Side-chain replacements in an antibody Fv against a Zobellia protein

The target is the T9SS type A sorting domain-containing protein of Zobellia galactanivorans.

Target sequence: MEAHPILGRDIYPNPVLDGILYLEGIDADTKNISIYSMMGYRVKSWVPDTSTKTPSIDLGQLDTGTYIMVIESNKRKIIKMIYKV

Starting Fv, with heavy and light chains each numbered sequentially: VH: EVQLEQSGAELMKPGASVKISCKATGYTLTSYIMEWIKQRPGHSLEWIGEIIPGNGKTYYNEKVKGKVTFTADASSNTAYMQLSSLTSEDSAVYYCARNNDGILYWGQGTTLTVSS VL: DIELTQSPATLSVTPGDSVSLSCRASQSVFMLLHWYQQKSHESPRLLIKYADELESGIPSRFSGSGSGTDFTLSINSVETEDFGVYFCQQTKKRPYTFGGGTKLDIK

The predicted pose of the binder on its target:
């Protein structure tokens, strides 16, 4: 059985179809979120509003492509691939 | 509970076509990329390609150009892979896998045997 | 295409031994390298994501390290349920590719 829960700490929709990415369940101690191109350039960086249950970010200005999101807190980095269409 | 249920084993003759299904439950198919992977006996895993069910866009490994077609049906929450002009080289286990932010969660696999 | 070379092809060990499995990429994949375990007649199971992040539910005897082109999966004190084949996968560049696998056998 290959069942996996889809609730909790997800980013969605991924692929991002309409420019808006929702960030469900990010840790309250998150200090920064950065998005990098596959060339390694940082194309976006911000401090999320962790008082909101599901913060969002407008990625409408990013070109179609694959990106790396890095979510940083006091102790760890969480890496997620983002697909923008 | 997220689950990918693939259609059952297929025994096919050379030259035929086959369509393998991958039904998603516990999530909306159009919210994630679906990947397809081939594993021949005694070989490593081979990425066949992917479909974005939300807009129908596909990307195929050049090694399978002309062999494989991906489709997706949002109303049945099911992705499909069609293989055409079957040969013995197509005998393999085929997996669908949900791409969850760059990492894969796999279906149970579908065994295809192509035999004269 | 980015080629992933795994070594050794086979490791024969006794339960309790510690092992390291190597995966080398033909060009940098940054940290976009993931490790899967496949037991006989089963689908691959994710162990390590993004080079060094242990997947939830995977025993802490598994760990990953590396970046760029050289990556290592380590198993501290192998248990009998760990025997099987281990694959690395890169997701930096299409076509995504897998290594040839390392088979972990009982000695």
């Amino acid at each position: 059985m290959e069942a996996h829960p889809i609730l909790g700490r997800d980013i969605y929709p991924n692929p991002v179809l309409d420019g808006i990415l929702y960030l469900e369940g990010i840790d309250a101690d998150t200090k920064n979120i950065s998005i990098y191109s596959m060339m390694g350039y940082r194309v976006k960086s911000w401090v999320p509003d962790t008082s909101t249950k599901t913060p969002s970010i407008d990625l409408g200005q990013l070109d179609t492509g694959t990106y790396i999101m890095v979510i940083e807190s006091n102790k760890r980095k969480i890496i997620k691939m983002i697909y923008k269409v | 509970e997220v689950q990918l249920e693939q259609s059952g084993a297929e025994l096919m003759k050379p030259g035929a076509s086959v369509k393998i299904s991958c039904k998603a439950t516990g999530y909306t198919l159009t919210s994630y990329i679906m990947e397809w992977i081939k594993q021949r006996p005694g070989h490593s895993l081979e990425w066949i390609g992917e479909i974005i069910p939300g807009n129908g866009k596909t990307y195929y490994n050049e090694k399978v150009k002309g062999k494989v077609t991906f489709t997706a049906d949002a109303s049945s929450n099911t992705a499909y892979m069609q293989l055409s002009s079957l040969t013995s080289e197509d005998s393999a286990v085929y997996y669908c896998a949900r791409n969850n932010d760059g990492i894969l969660y796999w279906g149970q696999g579908t065994t295809l045997t192509v035999s004269s | 295409d980015i080629e992933l070379t795994q070594s050794p092809a086979t490791l024969s060990v006794t339960p309790g031994d510690s092992v390291s499995l190597s995966c080398r990429a033909s060009q940098s994949v940054f940290m976009l390298l993931h490790w899967y375990q496949q037991k006989s007649h089963e689908s691959p199971r994710l162990l390590i994501k993004y080079a060094d992040e242990l997947e939830s539910g995977i025993p802490s005897r598994f760990s990953g390290s590396g970046s760029g082109t050289d990556f290592t999966l380590s198993i501290n004190s192998v248990e009998t349920e760990d025997f099987g084949v281990y694959f690395c996968q890169q997701t930096k560049k299409r076509p995504y590719t897998f290594g040839g696998g390392t088979k972990l056998d009982i000695k």

Every structure and outcome described here is a computed prediction rather than a measurement.

Trial 1. Heavy aspartate 101 goes to tyrosine and heavy tyrosine 105 to threonine. The aspartate forms a salt bridge with target Lys80 and hydrogen bonds with Asn14 and Met81; heavy Tyr105 touches target His4. Versus the starting design, which is the first template, the variant is probably a far weaker binder. It finds no reliable pose, possibly because the salt bridge is gone.

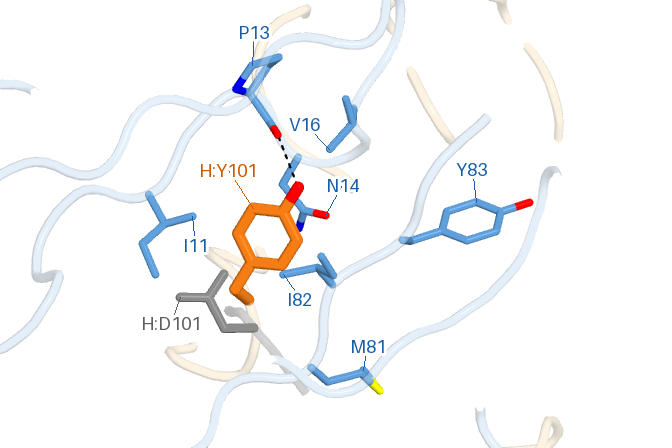
Heavy aspartate 101 to tyrosine (old side chain gray, new orange), with target Ile11, Asn14, Met81 and Tyr83 in blue. Throughout, dashed lines are the polar contacts of just the one model drawn; the discussion ignores those that don't recur across predictions.

Trial 2. Heavy isoleucine 33 goes to leucine, light phenylalanine 30 to glutamate and light leucine 32 to alanine. The isoleucine rests on target Pro15 and Tyr83; the light residues together cover target Met38, Ile68 and Met81. The predicted effect on binding is strongly negative. No dependable complex emerges. A charge and a shortened side chain plausibly suit this nonpolar patch poorly.

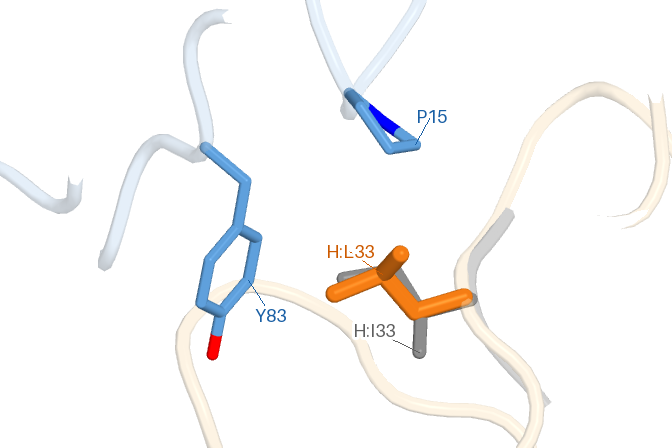
Heavy isoleucine 33 to leucine, overlaid on the template pose, with target Pro15 and Tyr83.

Trial 3. Heavy asparagine 99 goes to proline, light tyrosine 50 to tryptophan and light arginine 94 to asparagine. The original residues respectively hydrogen-bond to target Tyr83, hydrogen-bond to the Met81 backbone and graze Thr66. Predicted affinity turns out far lower. The variant cannot be placed with confidence, perhaps because two hydrogen-bonding groups are removed together.

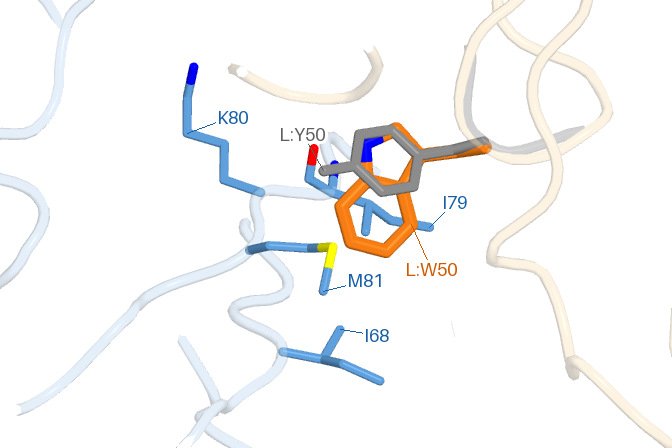
Light tyrosine 50 to tryptophan, overlaid on the template pose, with target Ile79, Lys80 and Met81.

Trial 4. Heavy isoleucine 52, against target Pro15, goes to tyrosine, and light threonine 91, against target Met81, to isoleucine. Set beside the template, the variant is predicted to bind tighter, and it becomes the new template. Heavy Tyr52 spans target Pro15 and Val85, light Ile91 keeps the methionine contact, and heavy Tyr105 gains target Leu7. Broader nonpolar contact is the likely reason, though either replacement could be responsible.

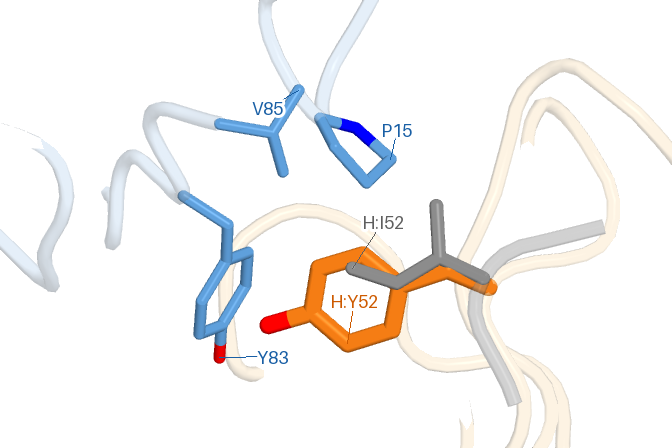
Heavy isoleucine 52 to tyrosine, with target Pro15, Tyr83 and Val85.

Trial 5. Heavy asparagine 100, which brushes target Leu7, goes to glycine, and heavy aspartate 101, the partner of target Lys80, to glutamate. According to the prediction, the Fv becomes much worse at holding the target. Its placement is uncertain although the charge is conserved. The longer acid may fit badly, or glycine may loosen the loop.

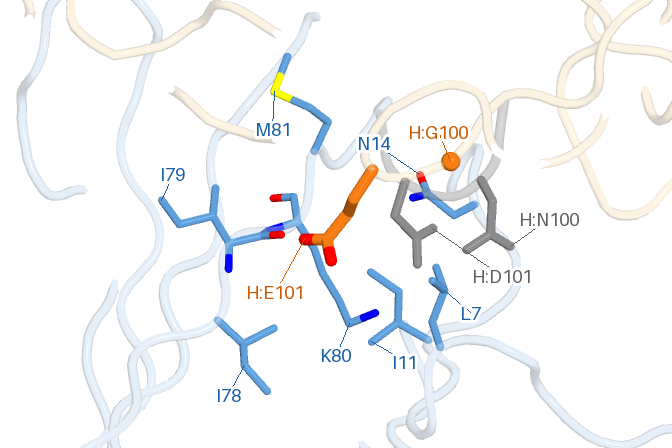
Heavy aspartate 101 to glutamate and asparagine 100 to glycine, overlaid on the template pose, with target Leu7, Asn14 and Lys80.

Trial 6. Heavy tyrosine 52 goes to methionine and light tyrosine 50 to leucine. The first covers target Pro15 and Val85, the second Ile79 and Met81. The computed verdict on binding is a loss. Heavy Met52 keeps both contacts, whereas light Leu50 retains only target Ile79. This points to the light tyrosine, whose hydrogen bond a leucine side chain cannot supply.

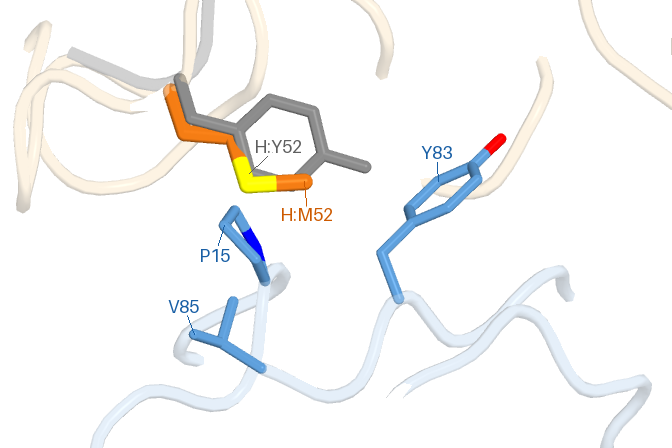
Heavy tyrosine 52 to methionine, with target Pro15, Tyr83 and Val85.

Trial 7. Heavy glycine 26, which has no lasting target contact, goes to leucine, and light tyrosine 50, against target Ile79 and Met81, to aspartate. Versus the template, the variant is predicted to be a far weaker binder. No clear pose results. A short, charged side chain probably substitutes poorly for a ring lying on nonpolar residues.

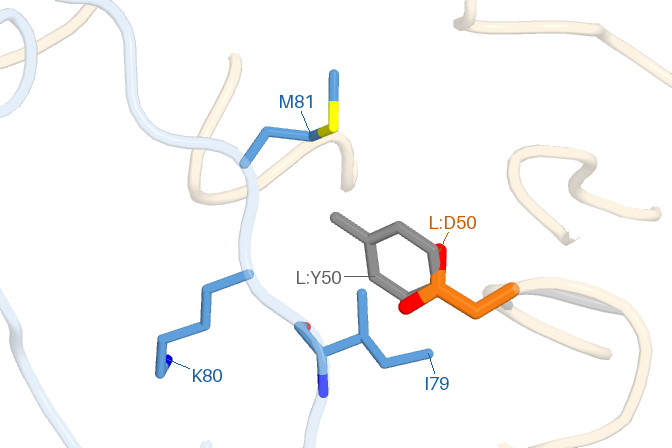
Light tyrosine 50 to aspartate, overlaid on the template pose, with target Ile79, Lys80 and Met81.

Trial 8. Heavy serine 31 goes to leucine and heavy asparagine 100 to threonine. The serine only skims target Asn14 and Pro15, and the asparagine Leu7. The predicted effect on binding is positive, and both replacements enter the template. In a shifted pose, heavy Leu31 meets target Pro13, both new residues make backbone hydrogen bonds with target Asn14, and heavy Tyr32 engages target Ile11 and Tyr12. These additions seem to outweigh the contacts lost by heavy Tyr105 with target Leu7 and by light Leu32 with target Met38.

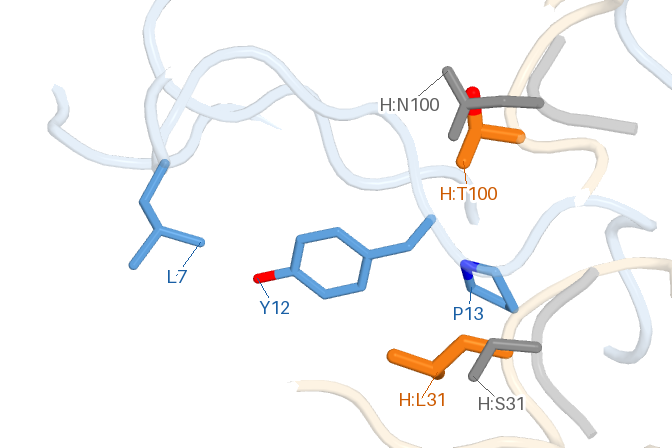
Heavy serine 31 to leucine and asparagine 100 to threonine, with target Leu7, Tyr12 and Pro13.

Trial 9. Heavy tyrosine 52, on target Pro15 and Val85, goes to phenylalanine, and heavy glycine 102, just reaching target Met81 and Tyr83, to serine. Computed affinity turns out much lower. The pose moves: heavy Phe52 loses target Val85, heavy Asn99 loses its hydrogen bond to target Tyr83, and light Lys49 nears the like-charged target Lys80. New hydrogen bonds to target Asp10 and Ile11 apparently do not compensate. Either the missing hydroxyl or the added serine side chain could cause the movement.

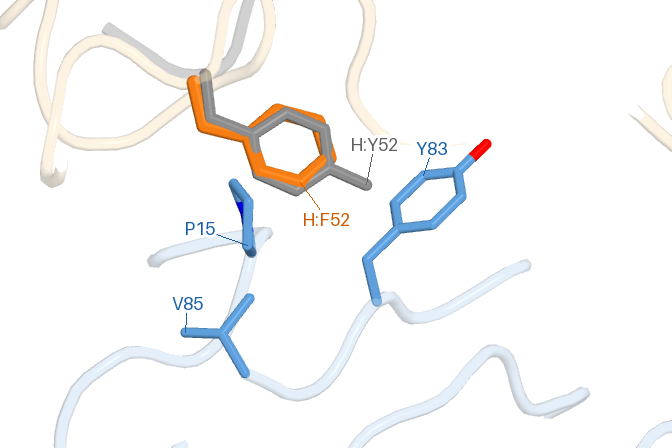
Heavy tyrosine 52 to phenylalanine, with target Pro15, Tyr83 and Val85.

Trial 10. Heavy arginine 98 goes to lysine, heavy leucine 104 to glycine and light leucine 32 to phenylalanine. Only the light residue consistently touches the target, at Ile68 and Met81. As modelled, the replacements make the Fv far worse at holding the target. No trustworthy arrangement is found. The ring may crowd the interface, or the heavy replacements may unsettle CDR-H3.

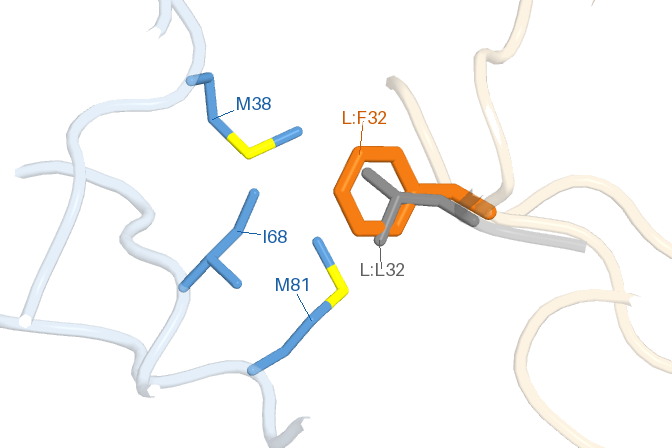
Light leucine 32 to phenylalanine, with target Met38, Ile68 and Met81.

Trial 11. Heavy aspartate 101 goes to isoleucine and light tyrosine 50 to methionine. Both original residues touch target Lys80 and hydrogen-bond to the Met81 backbone. The prediction for binding is a large loss. The pose is unresolved, plausibly because these nonpolar side chains replace neither the salt bridge nor the tyrosine's hydrogen bond.

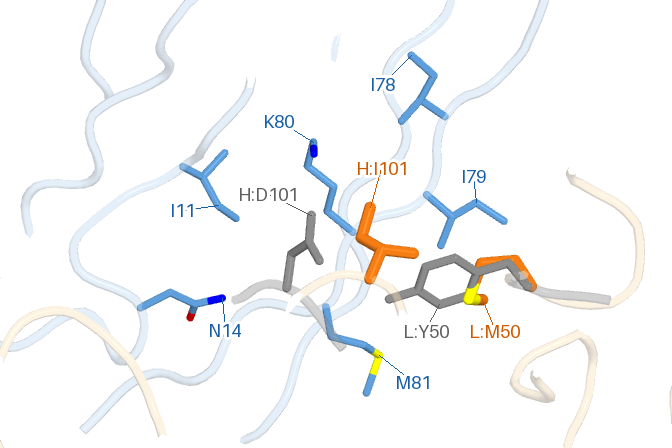
Heavy aspartate 101 to isoleucine and light tyrosine 50 to methionine, overlaid on the template pose, with target Ile79, Lys80 and Met81.

Trial 12. Heavy leucine 31, which engages target Pro13 and Asn14, goes to valine, and heavy glycine 54, at the edge of target Leu17, to tyrosine. Versus the template, the variant is expected to be the weaker binder. Heavy Tyr54 settles against target Leu17, and contacts return elsewhere, including a hydrogen bond from heavy Asp101 to target Asn14. However, heavy Val31 hardly reaches the target, and both it and heavy Thr100 lack the backbone bonds to target Asn14, which probably matter more.

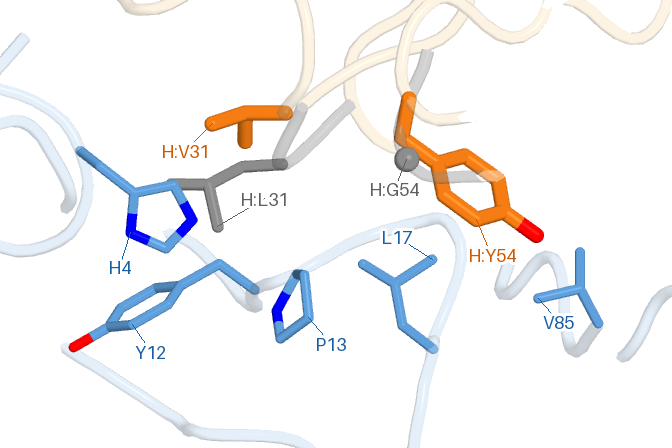
Heavy leucine 31 to valine and glycine 54 to tyrosine, with target Tyr12, Pro13 and Leu17.

Trial 13. Heavy isoleucine 33, on target Pro15 and Tyr83, goes to leucine, and heavy aspartate 101, paired with target Lys80, to valine. The modelled effect on binding is strongly negative. The variant has no well-defined pose. The missing salt bridge is again a likely cause, although the leucine may contribute.

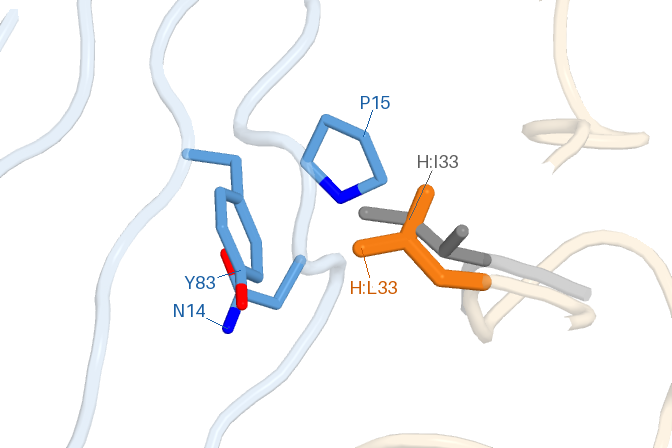
Heavy isoleucine 33 to leucine, overlaid on the template pose, with target Asn14, Pro15 and Tyr83.

Trial 14. Heavy leucine 29 goes to phenylalanine, heavy proline 53 to threonine and heavy isoleucine 103 to glutamate. None makes a persistent target contact. Compared with the template, the variant is predicted to bind tighter, and it takes over as template. The new residues also lack such contacts, but the pose shifts, so that heavy Leu31 gains target Tyr12 and light Leu32 regains target Met38. The effect may work through loop shape; the contacts do not reveal which replacement matters.

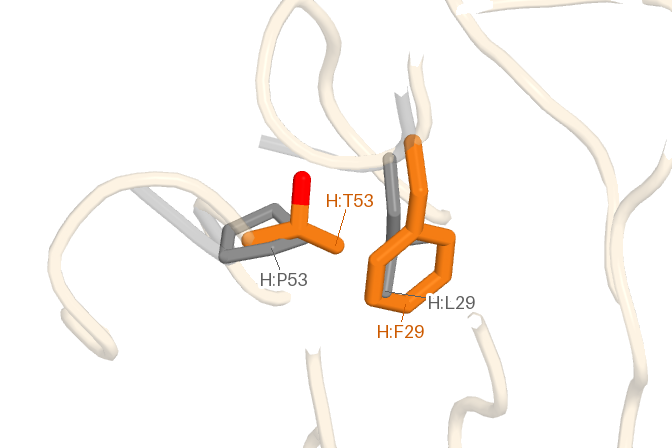
Heavy leucine 29 to phenylalanine and proline 53 to threonine, with no target residue near enough to draw.

Trial 15. Heavy tyrosine 32 goes to asparagine and light leucine 32 to tyrosine. The heavy residue hydrogen-bonds to the target Ile11 backbone and lies against Tyr12 and Asn14; the light one touches target Met38, Ile68 and Met81. Predicted affinity turns out far lower. No convincing pose remains, perhaps because asparagine is too short for one site or tyrosine too bulky for the other.

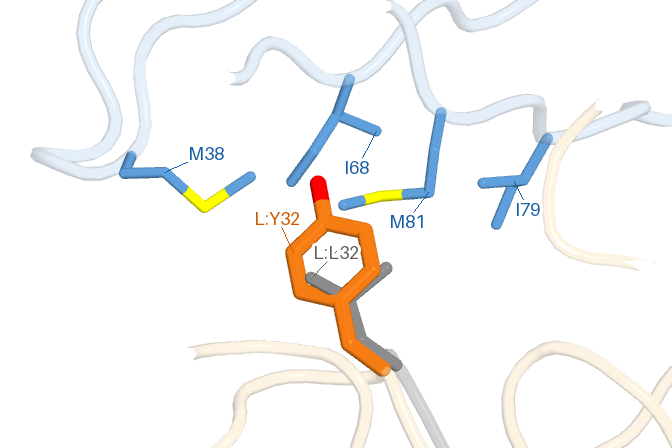
Light leucine 32 to tyrosine, overlaid on the template pose, with target Met38, Ile68 and Met81.

The best design is the template from trial 14, which has a confidently modelled interface and is predicted to bind far better than the start. It carries heavy Phe29, Leu31, Tyr52, Thr53, Thr100 and Glu103, and light Ile91.

Final sequence: VH: EVQLEQSGAELMKPGASVKISCKATGYTFTLYIMEWIKQRPGHSLEWIGEIYTGNGKTYYNEKVKGKVTFTADASSNTAYMQLSSLTSEDSAVYYCARNTDGELYWGQGTTLTVSS VL: DIELTQSPATLSVTPGDSVSLSCRASQSVFMLLHWYQQKSHESPRLLIKYADELESGIPSRFSGSGSGTDFTLSINSVETEDFGVYFCQQIKKRPYTFGGGTKLDIK

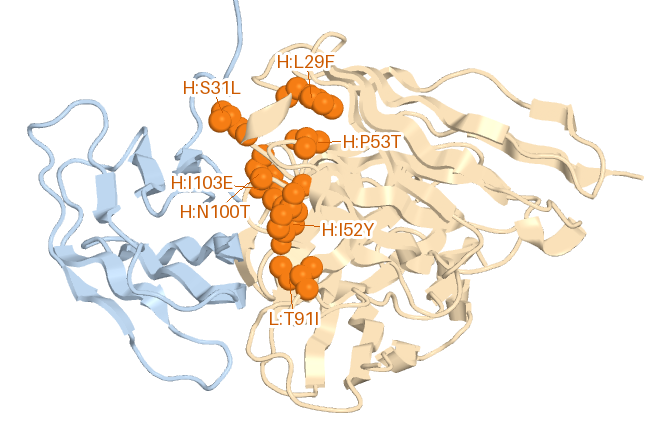
The final complex, with the target pale blue, the binder pale orange and side chains that differ from the start as orange spheres.

For this target, the predictions favor a polar anchor on its Lys80 and Met81 strand, supplied by the short acid of heavy Asp101 and the ring and hydroxyl of light Tyr50, with heavy Asn99 hydrogen-bonding to target Tyr83. Beside it they favor nonpolar cover: light Phe30, Met31, Leu32 and Ile91 over target Met38, Ile68, Ile79 and Met81, and heavy Ile33 and Tyr52 over target Pro15, Tyr83 and Val85. Heavy Leu31, Tyr32 and Thr100 hold the target's Ile11 to Asn14 segment through close packing and backbone hydrogen bonds.

The predictions disfavor every variant that replaces heavy Asp101 or light Tyr50, even conservatively, or that puts alanine or an aromatic ring at light position 32. Since the replacements always come in groups, these preferences for individual positions remain inferences.